Client: How can a binder grip a surface where acidic and basic side chains sit among exposed hydrophobic ones? That is the problem at this site on a pyridoxamine 5'-phosphate oxidase family protein from Nitrososphaerota.

The target sequence is: MIQYLIDSDIPIRLACLSTSDWPAVVSLWYVYRGEKFYCATQNTAKIVKYLRCSPKCGFEIAGDRFPYRGIRGYGKASILKDKGEDILRLLVQKYFKGKETSRLYKLLLSEKHLQDEVAIEVAPVSMFEWDYKERMSDSV

The starting nanobody is: DVQLQASGGGSVQAGGSLRLSCVASQNVSSLFSVGWYRQVPGSQRERVALIVFGFIDYAGSVEGRFTISRDNAKNSIYLQMNNLKPEDSAVYYCRATLNRKYWGQGTQVTVSS

Predicted structure:
């Protein structure tokens, strides 16, 4: 489980309750440290508003290549306004390896972008690994 | 609250070295992140080096020349600056993050050509 979280470049999918009580799902980059997930986004993002109103969330990290496997669970989110830059810099190291000259990399680390970046901390309450490898091992 | 006291600035010729120190009022191992920023008048503070969850992140302009470290026994954060260039001249600030960001007093670094 931990090695999958460290080695994976698959986004986390967070499910949360919108302010109109609809289930919302967003994909975010994450780092897993201290038994928690950390994401970063702009303070004006809808997911930030939703999680401030209703911090319970579901999550999944799973690839889309056969055979399917992943990590699934639920937990509580906290918005950390002073940790956004720190987490974003870890995220770009994880997801932007070898792309440090790209325009997106430079935009994400621009002064204007960093000023409004916040961290989303997800503390898992329940988390489990699922793996269809045995059910799918002889399928092509 | 976290109190930070920075020192070690000064004047040096290009190619020289300086070591900045920053003493924290709390155990530095309990902080979320620690780092060094610098500011030239008329500009925003820019990141020089950070330690976040044990990962070290340098600005491209200083990578290979500067080294951030911490000493938990002394509650101290260091920036070793080698092969200094005139463009490194700035006021240097240490920062710690716990529940919020805390900044030290600036220490001036001046590199003459």
């Amino acid at each position: 489980m931990i090695q999958y979280l460290i080695d994976s470049d698959i986004p986390i999918r967070l499910a949360c309750l919108s302010t109109s009580d609809w289930p919302a799902v967003v994909s975010l980059w994450y780092v897993y440290r201290g038994e928690k997930f950390y994401c970063a986004t702009q303070n004006t993002a809808k997911i930030v508003k939703y999680l401030r109103c209703s911090p319970k969330c579901g999550f999944e990290i799973a690839g889309d290549r056969f055979p399917y496997r992943g990590i699934r669970g639920y937990g509580k989110a906290s918005i950390l306004k002073d940790k956004g830059e720190d987490i974003l810099r870890l995220l770009v190291q994880k997801y932007f390896k070898g792309k440090e000259t790209s325009r997106l990399y430079k935009l994400l680390l621009s002064e204007k972008h960093l000023q409004d970046e916040v961290a989303i901390e997800v503390a898992p309450v329940s988390m489990f690994e699922w793996d269809y490898k045995e059910r799918m091992s002889d399928s092509v | 609250d976290v109190q930070l006291q920075a020192s070690g600035g000064g004047s040096v010729q290009a190619g020289g070295s300086l070591r900045l120190s920053c003493v924290a009022s709390q155990n530095v191992s309990s902080l979320f992140s620690v780092g060094w920023y610098r500011q030239v008048p008329g500009s925003q503070r820019e990141r020089v080096a950070l330690i976040v969850f044990g990962f070290i992140d340098y600005a491209g302009s200083v990578e290979g020349r500067f080294t951030i470290s911490r000493d938990n026994a002394k509650n101290s954060i260091y920036l070793q600056m080698n092969n200094l260039k005139p463009e490194d001249s700035a006021v240097y600030y240490c920062r710690a993050t716990l529940n919020r960001k805390y900044w030290g007093q600036g220490t001036q670094v001046t590199v003459s050509s």

Consultant: Every structure and binding verdict here comes from computation, not experiment. Numbering is sequential along each chain, with no antibody scheme.

The target offers a helical stretch from Asp82 to Gln93, strand residues Arg33 and Tyr38, and Glu111 on another helix. The nanobody meets them with its CDR loops and part of its framework. Each mutant is made from the best design so far and compared with it.

Client: If we introduce Lys101→Pro in the binder's CDR3, should we expect an improvement?

Consultant: No, expect a steep decline. Lys101 rests against the target's Asp82, whereas the proline mutant has no reliable modelled placement. Proline removes a positive charge and constrains the backbone, and either could be responsible.

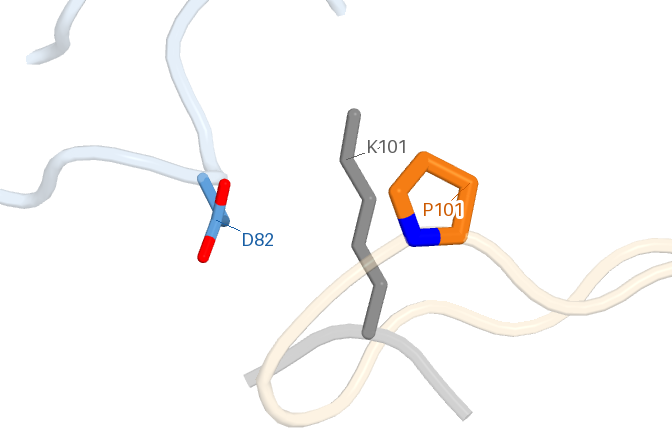
Lys101→Pro near the target's Asp82, with the old side chain gray, the new one orange and target residues blue. Each close-up shows one of several predicted models, with close polar atoms joined by dashes; the text follows the consensus of the predictions, so the two can differ.

Client: Is the Gly54→Ser mutant, in CDR2, predicted to be the better binder?

Consultant: No, it is predicted to be comparable. Neither glycine nor serine makes a lasting contact with the target, so the small hydroxyl side chain seems to add nothing. Gly54 stays.

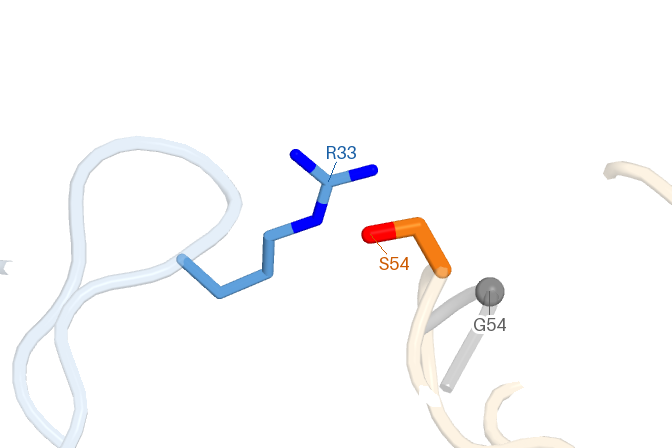
Gly54→Ser, shown with the target's Arg33.

Client: Is the neighbouring Phe53→Glu mutant a stronger binder?

Consultant: No, it is predicted to be far weaker. Phe53 lies against the target's Arg33 and Tyr38, and with glutamate the predicted pose becomes uncertain. Although an acid could pair with arginine, this spot probably needs the broad nonpolar face of the ring.

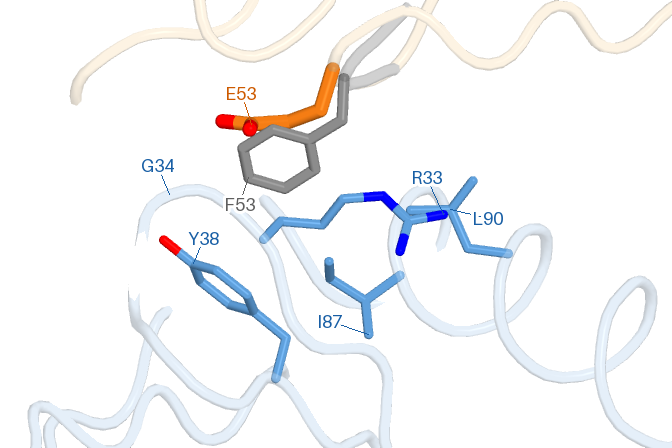
Phe53→Glu, shown with the target's Arg33, Gly34, Tyr38, Ile87 and Leu90.

Client: Will Arg100→Gly in CDR3 let the binder engage more strongly?

Consultant: No, about as strongly in the prediction. Either residue only grazes the target's Asp82. The binder's Thr97 trades its contact with Lys83 for a hydrogen bond to Asp86, with no evident net benefit, so Arg100 remains.

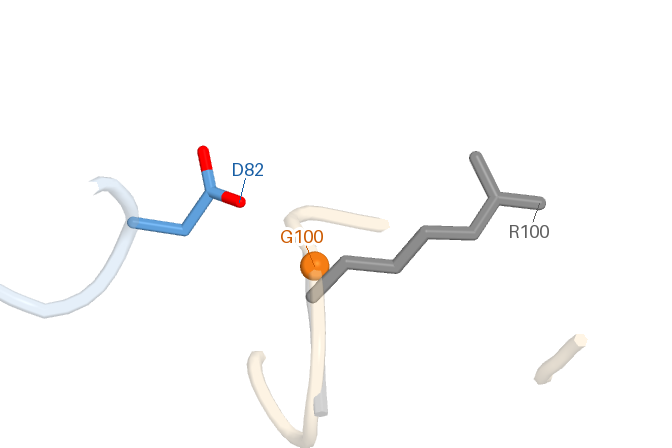
Arg100→Gly, shown with the target's Asp82.

Client: Compared with the best design so far, does Gly54→Glu improve binding?

Consultant: Yes, predicted binding improves. Where glycine had no stable contact, glutamate lies along the target's Arg33 and forms a salt bridge with it. The binder's Leu50 also meets Asp86. Glutamate plausibly supplies the reach and charge that serine lacks, and Glu54 is carried forward.

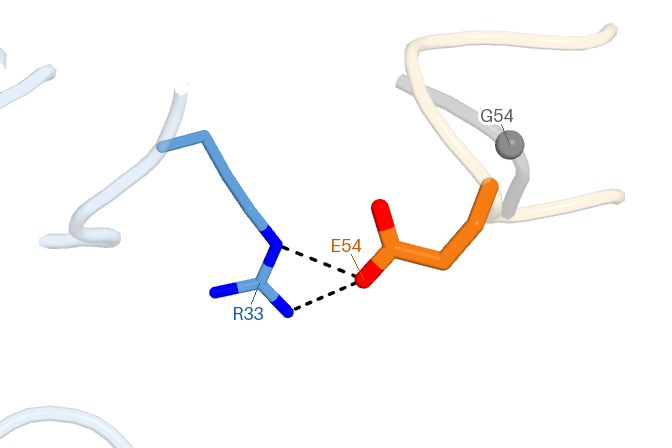
Gly54→Glu, shown with the target's Arg33.

Client: Could Arg100→Lys boost affinity?

Consultant: No, predicted affinity likely stays level. Lysine, like arginine, only brushes the target's Asp82. Since glycine is tolerated too, this side chain appears to contribute little, and the edit is not kept.

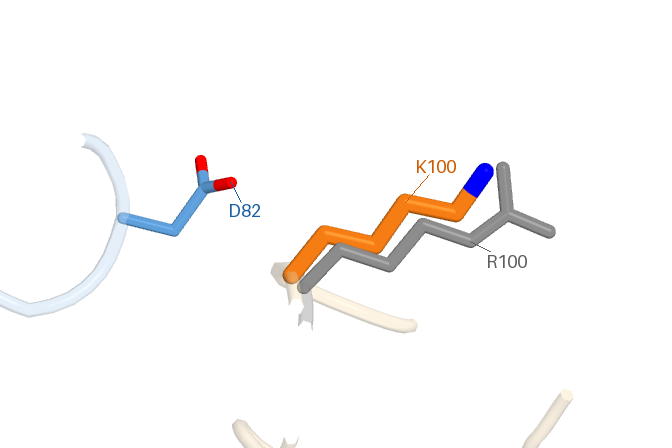
Arg100→Lys, shown with the target's Asp82.

Client: If we introduce Ser33→Thr in CDR1, should we expect a better binder?

Consultant: No, expect a decline. Threonine keeps serine's hydrogen bond to the target's Asp86 and adds close contact with it, while the binder's Lys101 gains a salt bridge to Glu85. However, the binder's Phe32 leaves Asp86, Tyr37 loses its hydrogen bond to Glu85, and Gln44 no longer sits snugly against Glu111. The extra methyl may nudge the whole binder out of position.

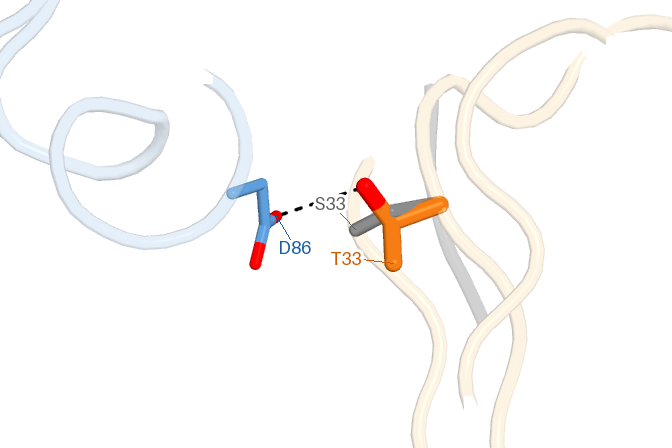
Ser33→Thr, shown with the target's Asp86.

Client: Is the Glu54→Lys mutant predicted to be the better binder?

Consultant: No, it is predicted to be much worse. The salt bridge and packing with the target's Arg33 disappear, lysine finds no steady partner, and the binder's Leu50 loses Asp86. Repulsion from Arg33 is a likely cause, which fits the advantage of glutamate over the neutral residues.

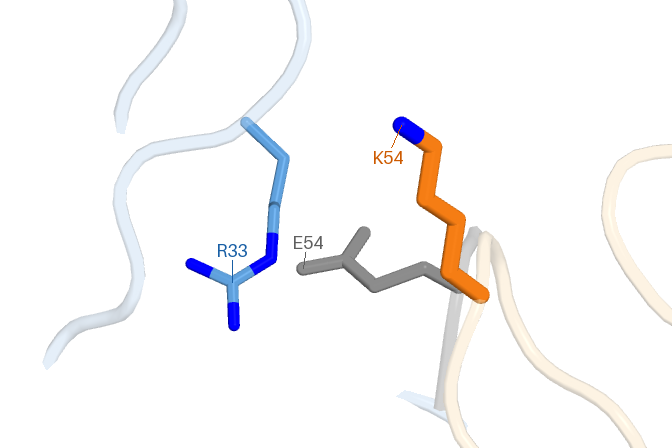
Glu54→Lys, shown with the target's Arg33.

Client: Is the Phe32→Asp mutant, in CDR1, a stronger binder?

Consultant: No, it is modelled as weaker. Phe32 touches the target's Tyr38, Lys83, Asp86 and Ile87, while aspartate keeps only Lys83, forming a salt bridge there. The binder's Lys101 gains a backbone hydrogen bond to Asp82, but Tyr37's bond to Glu85 and Gln44's packing against Glu111 are lost. The new ion pair apparently cannot replace a ring filling a partly hydrophobic patch.

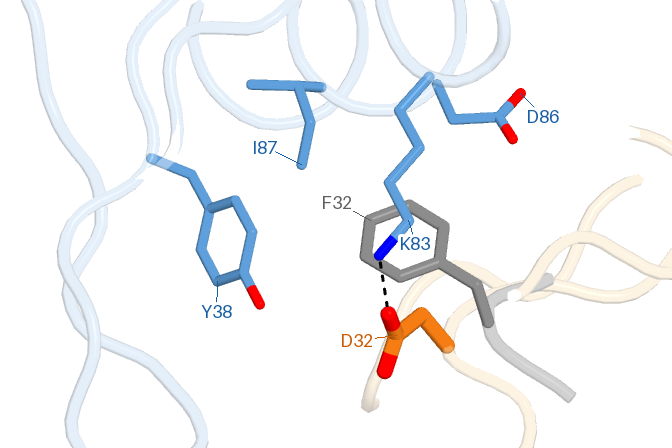
Phe32→Asp, shown with the target's Tyr38, Lys83, Asp86 and Ile87.

Client: Will Thr97→Val in CDR3 let the binder engage more strongly?

Consultant: Yes, more strongly by prediction, so Val97 joins Glu54. Both residues lean on the target's Lys83, and the binder's Phe32 gives up its contact with Asp86, so the contacts alone don't explain the gain. Valine replaces threonine's hydroxyl with a methyl, which may better suit the hydrocarbon stem of the lysine.

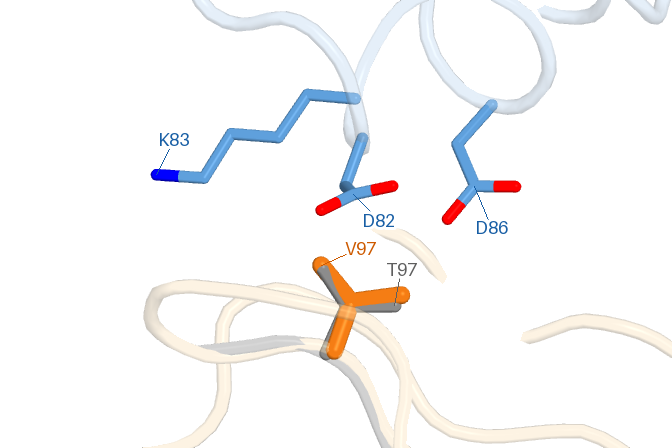
Thr97→Val, shown with the target's Asp82, Lys83 and Asp86.

Client: Against the best design so far, does Asp57→Leu in CDR2 improve binding?

Consultant: Yes, computed binding improves, and Leu57 is carried forward. Aspartate's hydrogen bond to the target's Gln93 gives way to leucine nestling against Arg89 and Gln93. The binder's Phe53 now reaches Ile87, and its Arg95 and Lys101 form salt bridges with Glu85, although Val52 loses Asp86. Long polar side chains have nonpolar stems, and covering those may be worth more here than the hydrogen bond.

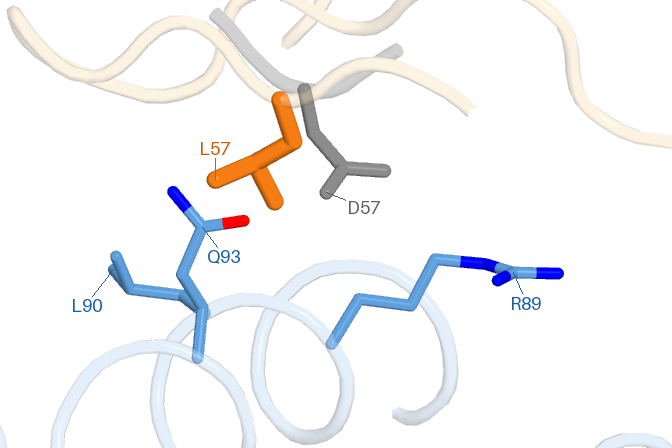
Asp57→Leu, shown with the target's Arg89, Leu90 and Gln93.

Client: Could Phe32→Asn boost affinity?

Consultant: No, it likely reduces predicted affinity sharply. Asparagine holds on to the target's Lys83 but abandons Tyr38 and Ile87. In the binder's CDR2, Leu50 loses Asp86, Val52 shifts from Leu90 to Asp86, and Phe55 loses Arg33. As with aspartate, a small polar group seems unable to fill the ring's place, even without a charge.

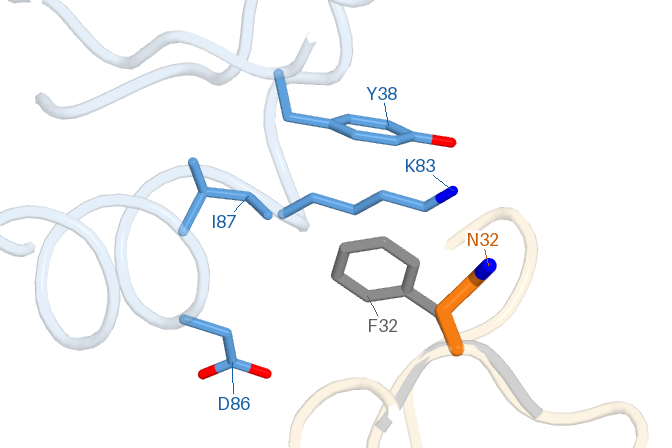
Phe32→Asn, shown with the target's Tyr38, Lys83, Asp86 and Ile87.

Client: If we introduce Phe55→Val in CDR2, should we expect an improvement?

Consultant: No, expect no meaningful change. Valine keeps phenylalanine's contact with the target's Leu90 but not with Arg33, and the binder's Phe32 slips off Tyr38. A smaller hydrophobic group against Leu90 appears sufficient, but without a gain Phe55 stays.

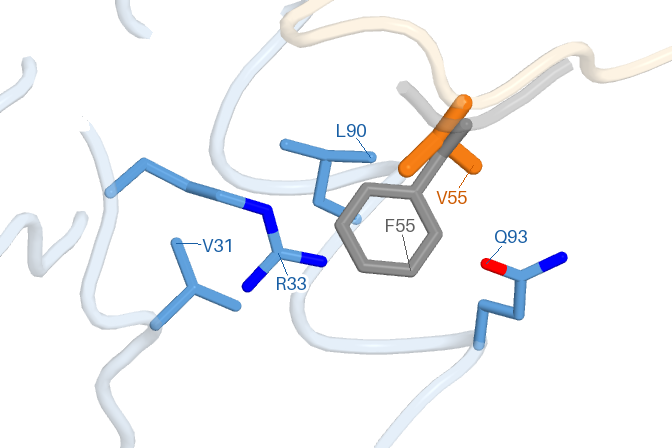
Phe55→Val, shown with the target's Val31, Arg33, Leu90 and Gln93.

Client: Is the Phe32→Tyr mutant predicted to be the better binder?

Consultant: No, it is predicted to be worse. Tyrosine retains the target's Lys83 and Ile87 but loses Tyr38. The binder's Glu54 also stops lying closely along Arg33, while Val52 regains Asp86. Losing Tyr38 was tolerated in the Phe55→Val mutant, so that is probably not the whole cause. The added hydroxyl may fit poorly, in keeping with the other polar replacements here.

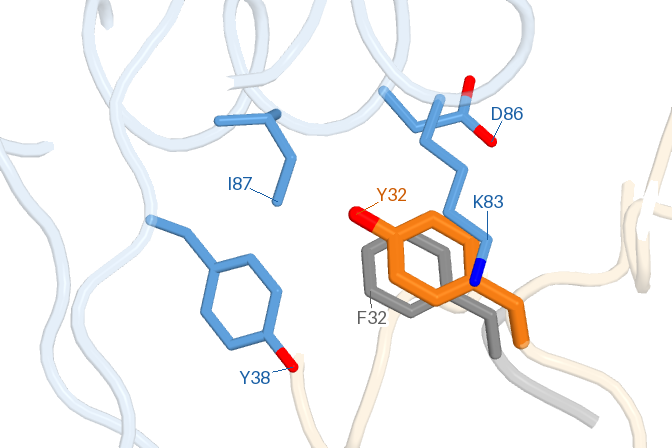
Phe32→Tyr, shown with the target's Tyr38, Lys83, Asp86 and Ile87.

Client: Is the Leu57→Met mutant a stronger binder?

Consultant: No, it is expected to bind about as well. Methionine keeps the target's Arg89 and Gln93 and adds Leu90, and the binder's Val52 touches Asp86. The extra contacts bring no clear advantage, suggesting that either aliphatic side chain serves. Leu57 is retained.

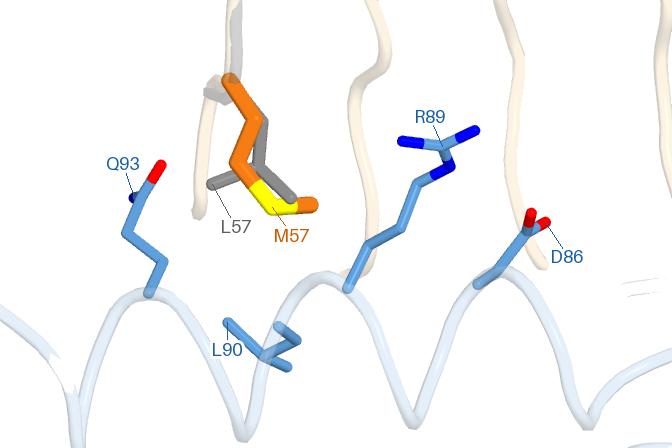
Leu57→Met, shown with the target's Asp86, Arg89, Leu90 and Gln93.

Client: Will Leu57→Tyr let the binder engage more strongly?

Consultant: No, far less strongly in the prediction. Tyrosine touches the target's Arg89 but loses Gln93. The binder's Val52 picks up Asp86, yet Phe53 loses Ile87 and Arg95 loses its salt bridge to Glu85, undoing gains that came with leucine. The rigid ring is probably too bulky for a space that accepts leucine or methionine.

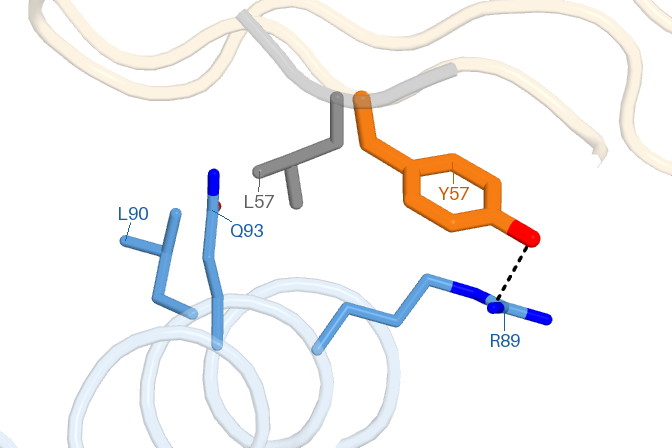
Leu57→Tyr, shown with the target's Arg89, Leu90 and Gln93.

Client: Which design comes out best overall?

Consultant: The one carrying Gly54→Glu, Thr97→Val and Asp57→Leu. It is predicted to bind far better than the starting nanobody, with a confidently modelled interface.

Its sequence is: DVQLQASGGGSVQAGGSLRLSCVASQNVSSLFSVGWYRQVPGSQRERVALIVFEFILYAGSVEGRFTISRDNAKNSIYLQMNNLKPEDSAVYYCRAVLNRKYWGQGTQVTVSS

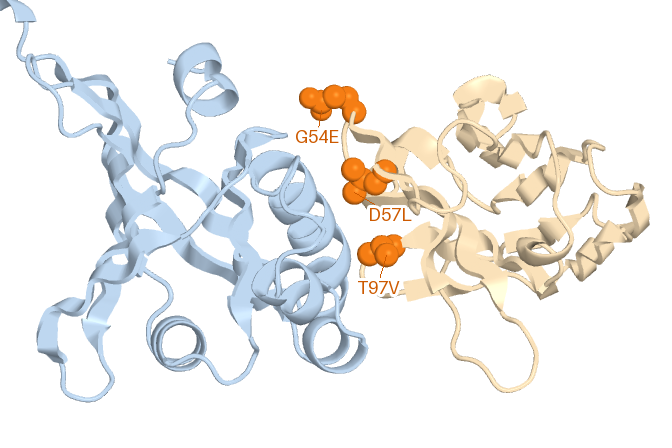
The whole final complex, with the target pale blue, the binder pale orange and the side chains that differ from the start as orange spheres.

Client: What does this target want from a binder?

Consultant: The predictions favor a hydrophobic centre with well-placed charges around it. The binder's Phe32 and Phe53 form that centre, both covering the target's Tyr38 and Ile87, with Phe32 extending to Lys83 and Phe53 to Arg33 and Leu90. Nonpolar side chains also suit the stems of the target's polar residues: valine at binder position 97 against Lys83, and leucine or methionine at 57 against Arg89 and Gln93.

Among the polar contacts, the predictions favor glutamate at binder position 54 facing the target's Arg33, and serine at 33 bonding to Asp86. The binder's Arg95 pairs with Glu85 and Asp86, and Lys101 with Glu85. Framework residues Tyr37 and Gln44 add hydrogen bonds to Glu85 and Glu111, though these two and Arg95 are never varied. Position 100 is permissive, and 55 accepts a smaller hydrophobic residue.

The predictions disfavor polar replacements for Phe32, even tyrosine, as well as an acid at 53, a positive charge at 54, threonine at 33, tyrosine at 57 and proline at 101.